Engineer: The target is a zinc-dependent peptidase from Thermodesulfobacteriota, with this sequence: MFKAVSLVPLGSVRQDVIDAIAGGIYENLQLEVFFEEPASLPQEFFDPARGQFKADDLVTYFQQNIETRSRLKLGICEADLYAWDLNFVFGISILKQGTALLSYKRLDNKFYNLPPNDRLLYERAQKEALHELGHAIGLDHCEAPCVMHYSNSVMEVDVKPAKFCPECWRRLNLLLGRNLH

The starting design is a 71-residue minibinder: MPTYIIVSSNGRFRFEAEYEDGKLKAKLFISHDGKGTLKLEVEKTKEFTEEQKKKPLKVIKEVRDELFKLK

A model of the two together, with the target as the first chain:
Amino acid sequence: MFKAVSLVPLGSVRQDVIDAIAGGIYENLQLEVFFEEPASLPQEFFDPARGQFKADDLVTYFQQNIETRSRLKLGICEADLYAWDLNFVFGISILKQGTALLSYKRLDNKFYNLPPNDRLLYERAQKEALHELGHAIGLDHCEAPCVMHYSNSVMEVDVKPAKFCPECWRRLNLLLGRNLH
Amino acid sequence: MPTYIIVSSNGRFRFEAEYEDGKLKAKLFISHDGKGTLKLEVEKTKEFTEEQKKKPLKVIKEVRDELFKLK
């Protein structure tokens, strides 16, 4: 049973974004948070033509090579991610195995040449973190208004709630071995 | 027998693998533009070294990498 989340900065990462994610985890997963030492992004997974890291390789590397205080761990990076032949992904998880990672590169207004908005970035990063941790704990995607709904654009992240729907919340607590009264 | 599943946040990438009794079974699900799901499914006999069998995540990674060579 998972009782805490280990947050691992991968490469150069803004501490305020990490802090916002930790806050979202306390509020919406009700789990303790460990702040782990930063780790490097292995350059062997970088594709220079894309300017992106291959997330499906990186998440496997992260699970196998980065030890953490909790088996439930979330890697956080600013570097941009893709999987397979997709243009990008916001994050990727190993389902029910306690391992996930996310990038906030495309959650930041800077990526879209819009005025900076740190509050919006924090909200987006919190939603993405909850989504990836939901997968890492064992939830699949949800068709309801739910943080577990898939998102193909930052605008789709913005319109979904930062909360698990009642069914996903119930299932999450079963997976965590919690009985919430 | 463990099933190893990697999933992306946008729901367009899902990789499933299991290995049991010398048999590899893996599925790759890709959905482009949301109009369909491209699926690659492979079953083959694969022998791994005793060292590899002691490190199941490494075995599953080898399975994934081998499947990506078939595309």

What does the site look like?

Analyst: The binder's first strand pairs with the target strand around S93, and the following loop reaches the target's H131, E132 and H141, in its zinc-binding motif. The binder's second helix lies against a polar target helix bearing D56, D57 and T60, while several binder side chains gather around target W84. All structures and outcomes here come from computational predictions assessed at the interface, not from measurements.

Engineer: Each round mutates the parent, the best binder so far. What do K61N and F68Q do?

Analyst: They are predicted to improve binding greatly, and both are carried forward. On the second helix, N61 hydrogen-bonds to target T60, where lysine only rested. Q68 keeps phenylalanine's contact with target W84 and adds a hydrogen bond to target K54. Neutral amides seem to suit this polar surface, though neither mutation is tested alone.

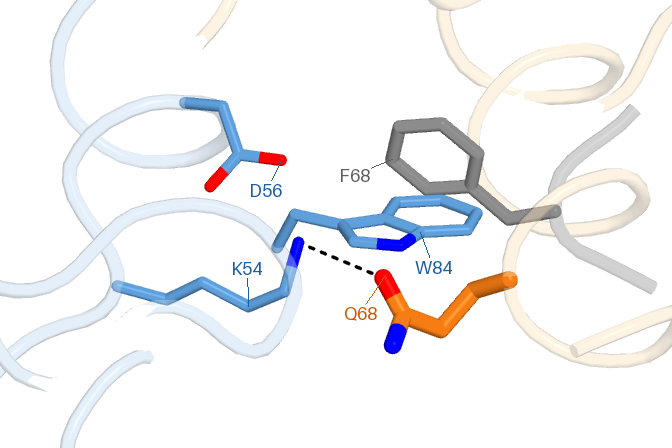
F68Q beside target K54, D56 and W84, with the old side chain gray, the new one orange and target residues blue. Each close-up shows one of several predicted models, with close polar atoms joined by dashes; a bond that most other predictions lack is treated as absent in the text.

Engineer: What about V7N with F13I?

Analyst: The pair is predicted to be very damaging. In the parent's strands, V7 touches target H135, and F13 nestles among target D56, A83, W84 and I92. The variant cannot be placed reliably, perhaps because both mutations reduce nonpolar packing.

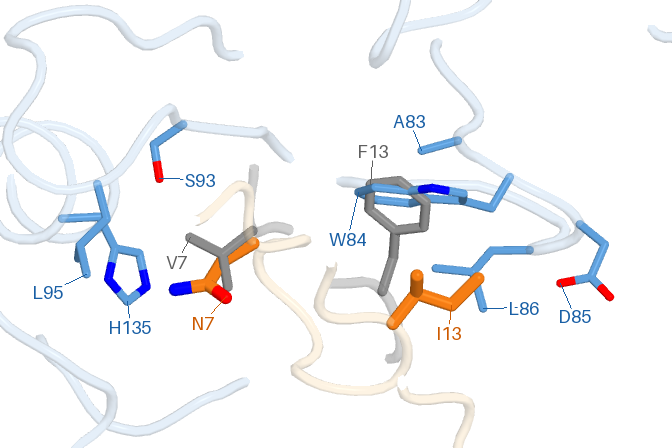
V7N and F13I with target A83, W84, S93 and H135.

Engineer: And N10F alone?

Analyst: It is predicted to impair binding severely. Loop residue N10 hydrogen-bonds to the backbone of target F88 and lies against target N152. Phenylalanine is bulkier and cannot make that bond, which may explain why no dependable binding arrangement emerges.

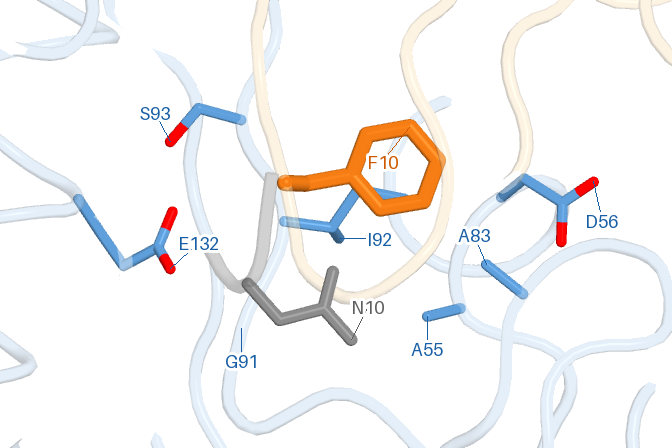
N10F laid onto the parent's pose, with target G91, I92, S93 and E132.

Engineer: Round four combines S9L and G34L.

Analyst: These loop mutations are predicted to be very harmful. The parent's S9 hydrogen-bonds to target E128, E132 and the G91 backbone, while its G34 backbone bonds to target N152. Leucine lacks serine's hydroxyl and glycine's flexibility, and either loss could account for the variant's uncertain placement.

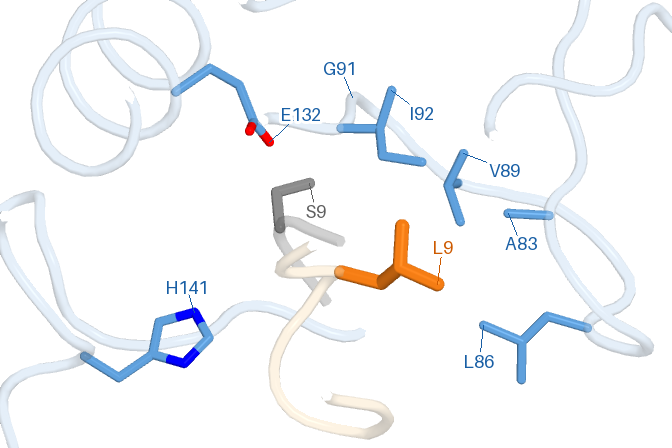
S9L with target V89, G91, E132 and H141.

Engineer: How do Y4Q and V7S fare?

Analyst: Together they are predicted to impair binding sharply. On the first strand, Y4 touches target T60, Q63, I94 and Q97, whereas glutamine keeps only I94. S7 retains the backbone pairing with target S93 but loses valine's contact with target H135. Strand pairing apparently needs support from side-chain packing.

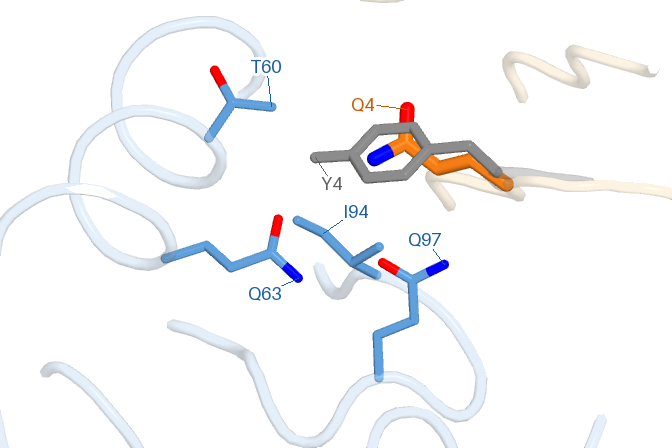
Y4Q with target T60, Q63, I94 and Q97.

Engineer: What does K55N do?

Analyst: It is predicted to be helpful and joins the parent. Neither lysine nor asparagine at this loop position steadily touches the target, and binder R64 loses a salt bridge to target D56. The contacts don't explain the gain.

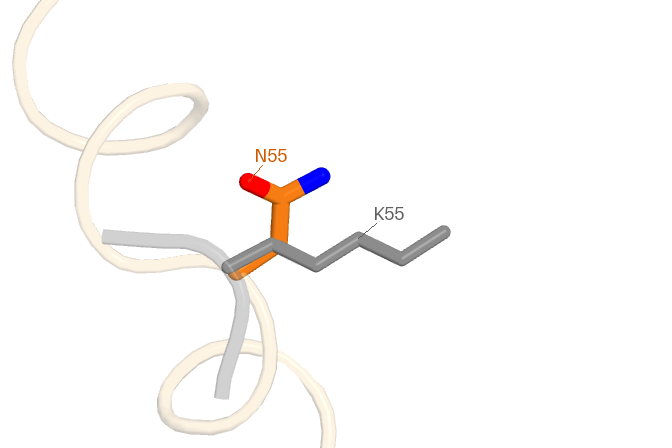
K55N, with no target residue near enough to draw.

Engineer: Next come V7I and Q68E.

Analyst: That round is predicted to be highly damaging. I7 extends valine's packing from target H135 to H141. E68 turns the hydrogen bond with target K54 into a salt bridge, but brings negative charge near target D56. Elsewhere, binder Y4 loses some packing. Repulsion, or crowding by the histidines, may outweigh the new contacts.

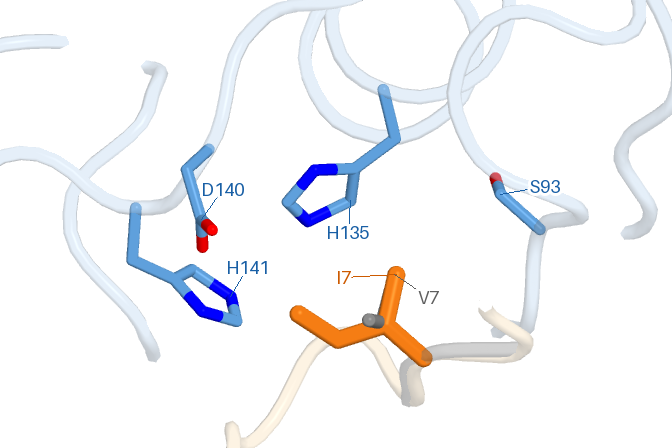
V7I with target S93, H135, D140 and H141.

Engineer: And N10R with K71F?

Analyst: They are predicted to impair binding greatly, leaving no trustworthy model of the complex. In the parent, N10 bonds to the target's F88 backbone and the terminal K71 leans on target W84. Arginine may be too large for the loop, although K71F could also contribute.

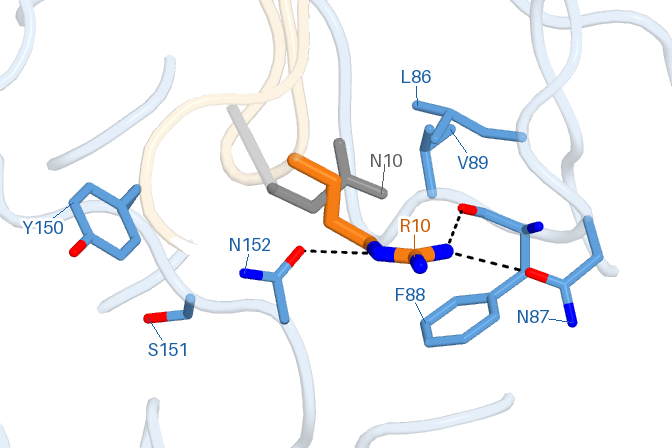
N10R with target F88, V89, S151 and N152.

Engineer: What happens with S9Q?

Analyst: It is predicted to be harmful. Glutamine keeps a hydrogen bond to target E128 and adds packing against target F90, but loses serine's bond to target E132 and its backbone pairing with target S151. The short hydroxyl seems a better fit for this polar pocket.

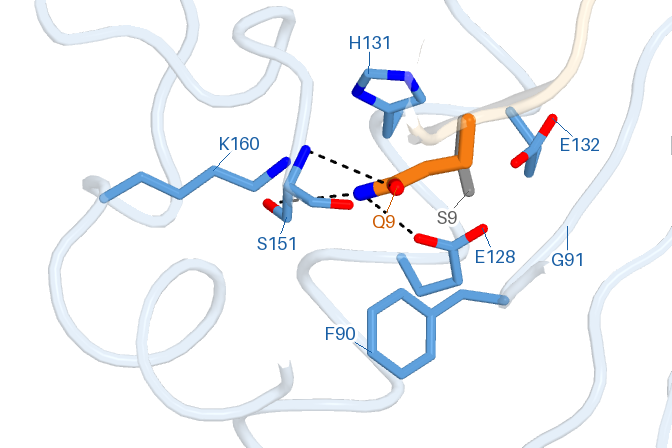
S9Q with target F90, E128, H131, E132 and S151.

Engineer: Round ten pairs T3I with N10E.

Analyst: This is predicted to be severely damaging, and the binder's position becomes uncertain. T3, on the first strand, only grazes target Q97. Glutamate cannot donate a hydrogen bond to the target's F88 backbone as N10 can, a plausible cause that the pair doesn't isolate.

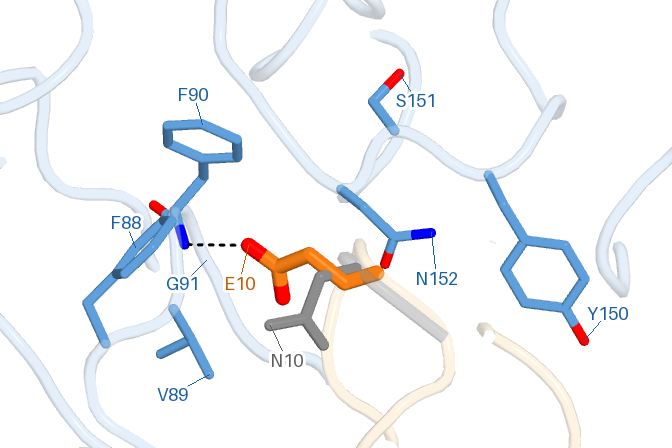
N10E with target F88, V89 and N152.

Engineer: How about R12N?

Analyst: It is predicted to be very harmful. Yet asparagine at this loop position touches target L86 and hydrogen-bonds to target N152, just as arginine does. Elsewhere, binder S9 and V42 lose packing against target H131 and W84, respectively, but the contacts don't clearly explain so large an effect.

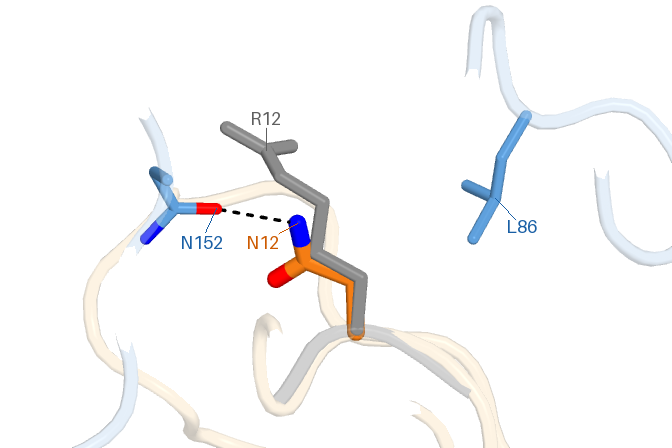
R12N with target L86 and N152.

Engineer: And its neighbour, G11N?

Analyst: That mutation is predicted to impair binding. Glycine merely brushes target H141 and Y150; asparagine presses against both and hydrogen-bonds to H141. However, binder S9 loses its bond to target E132 and its packing against target H131, so the added side chain may displace the loop.

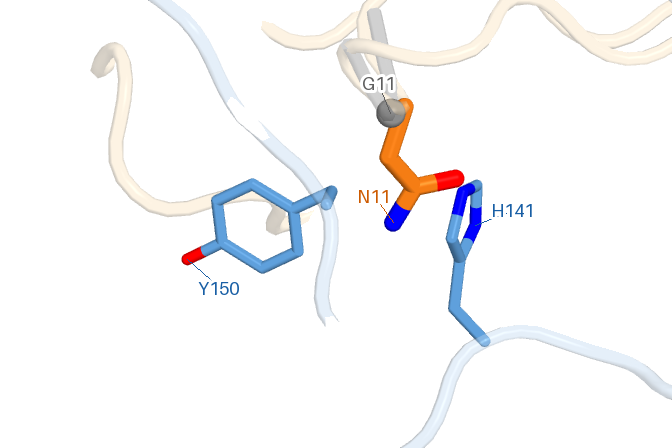
G11N with target H141 and Y150.

Engineer: What comes of T3S with F13T?

Analyst: The combination is predicted to be highly damaging, with no convincing docked structure. T3 has little contact to lose, whereas F13 fills the patch around target A83, W84 and I92. Small, polar threonine probably covers it poorly, though the two mutations aren't separated.

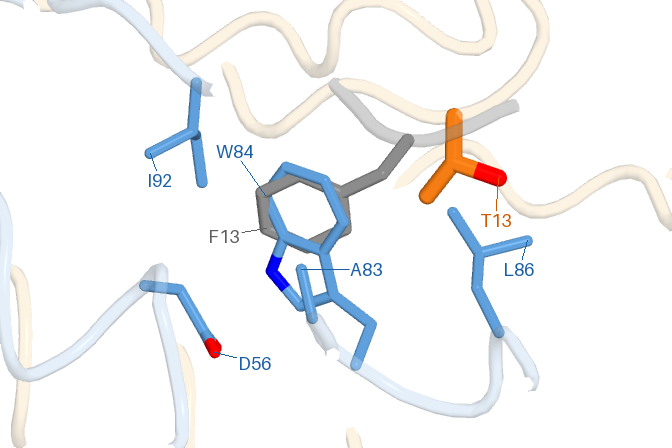
F13T with target D56, A83, W84 and I92.

Engineer: Then Y4N with F13Y?

Analyst: They are predicted to impair binding severely, and the variant's placement is unreliable. Asparagine probably cannot span target T60, Q63, I94 and Q97 as Y4 does. Tyrosine at 13 keeps the ring but adds a hydroxyl that the largely nonpolar patch may not accommodate. Either could be responsible.

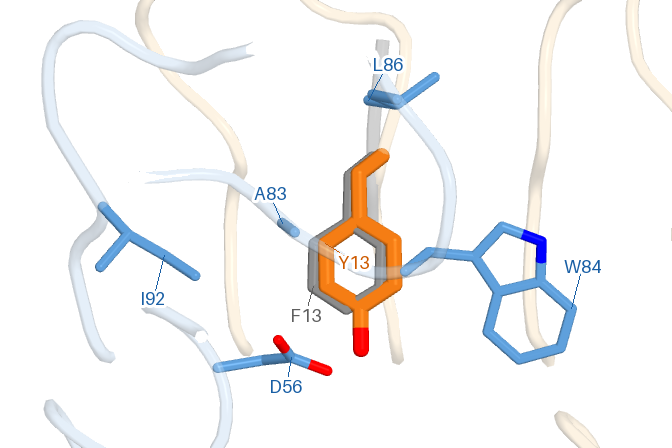
F13Y with target D56, A83, W84 and I92.

Engineer: Round fifteen has Y4D and Q68F.

Analyst: These are predicted to be very harmful, giving no credible complex. Aspartate removes the ring that lies against target I94, and restoring phenylalanine at 68 removes the amide that bonds to target K54. Both losses may matter.

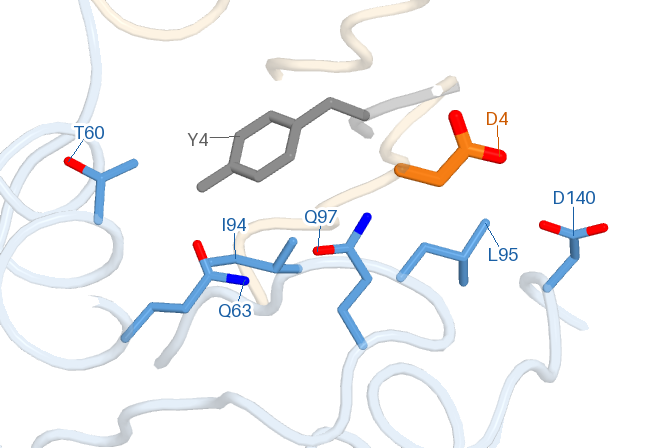
Y4D laid onto the parent's pose, with target T60, Q63, I94 and Q97.

Engineer: What about I6M and L57V?

Analyst: The pair is predicted to be damaging. On the first strand, M6 keeps isoleucine's contacts with target V59 and I92 and also reaches target D56. On the helix, V57 touches target Q64 as leucine does. But binder Y4 loses packing and S9 loses its backbone bond to target H141, suggesting that the strand shifts.

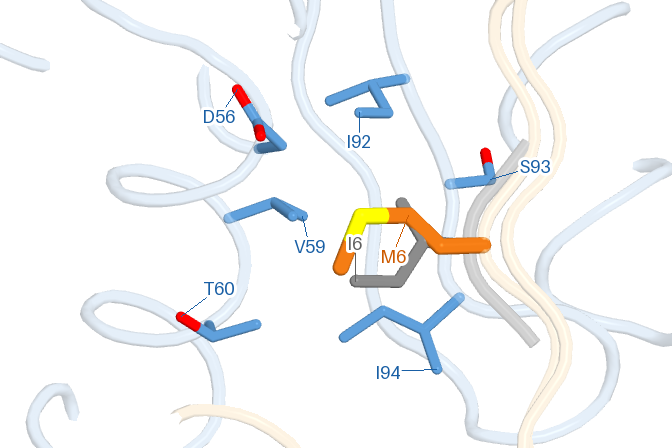
I6M with target D56, V59 and I92.

Engineer: And P2L with D65R?

Analyst: They are predicted to be advantageous, and both enter the parent. P2, at the start of the first strand, hardly reaches target Q97, and leucine makes no lasting contact. On the second helix, D65 sits near the negative target D57, whereas arginine rests against it. Relief of repulsion is a plausible reason, but P2L may contribute.

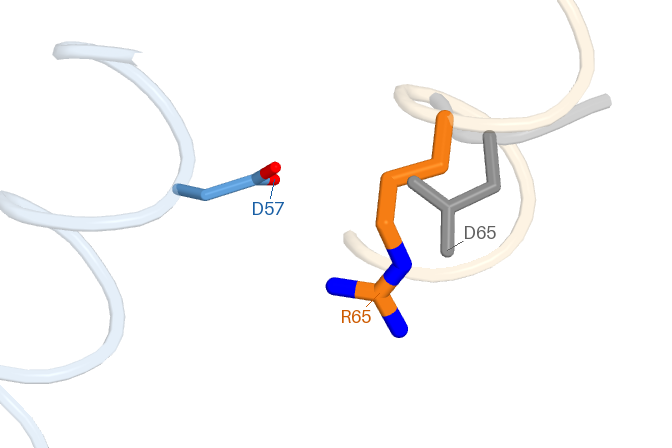
D65R with target D57.

Engineer: What do G36S and R64T do?

Analyst: They are predicted to impair binding greatly. The parent's R64 forms salt bridges with target D56 and D57 and hydrogen-bonds to target T60; threonine keeps none of these. Loop residue G36 skims target Y150, and serine has no steady contact. Losing arginine's reach and charge seems the likelier cause, though it isn't isolated.

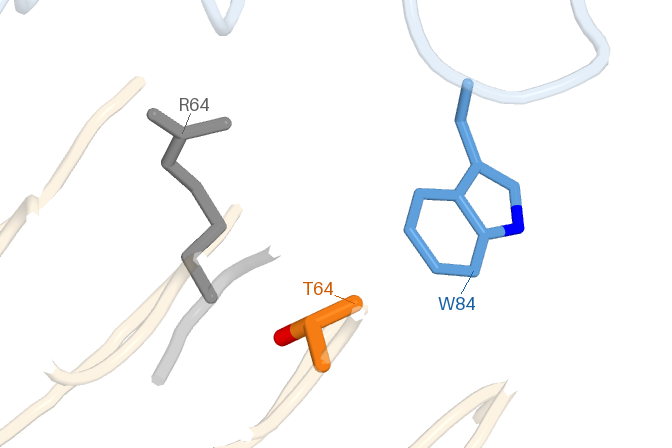
R64T, with the parent laid onto the variant's pose and target W84 drawn.

Engineer: Which design is best overall?

Analyst: The one carrying P2L, K55N, K61N, D65R and F68Q, which together are predicted to improve binding greatly over the start, with a confidently modelled interface: MLTYIIVSSNGRFRFEAEYEDGKLKAKLFISHDGKGTLKLEVEKTKEFTEEQKKNPLKVINEVRRELQKLK

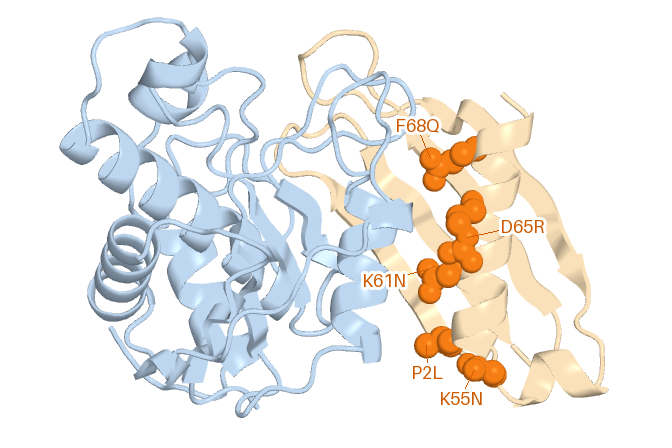
The final complex, with the target pale blue, the binder pale orange and side chains that differ from the start as orange spheres.

Engineer: So what does this target want from a binder?

Analyst: The predictions favor a paired first strand with aromatic Y4 and compact, nonpolar I6 and V7, alongside F13 against target W84 and I92. In the binder's loop, they favor a small hydroxyl at 9, asparagine's amide at 10, glycine at 11 and arginine at 12. On its helix, they favor neutral amides at 61 and 68, with arginines at 64 and 65 facing the target's aspartates.

They disfavor enlarging binder positions 9 to 11, shortening R12 or R64, removing the rings at 4 and 13, and placing negative charge near target D56 or D57. The preferences at 9 to 12 have support from single mutations, while the strand and helix preferences are inferred from pairs.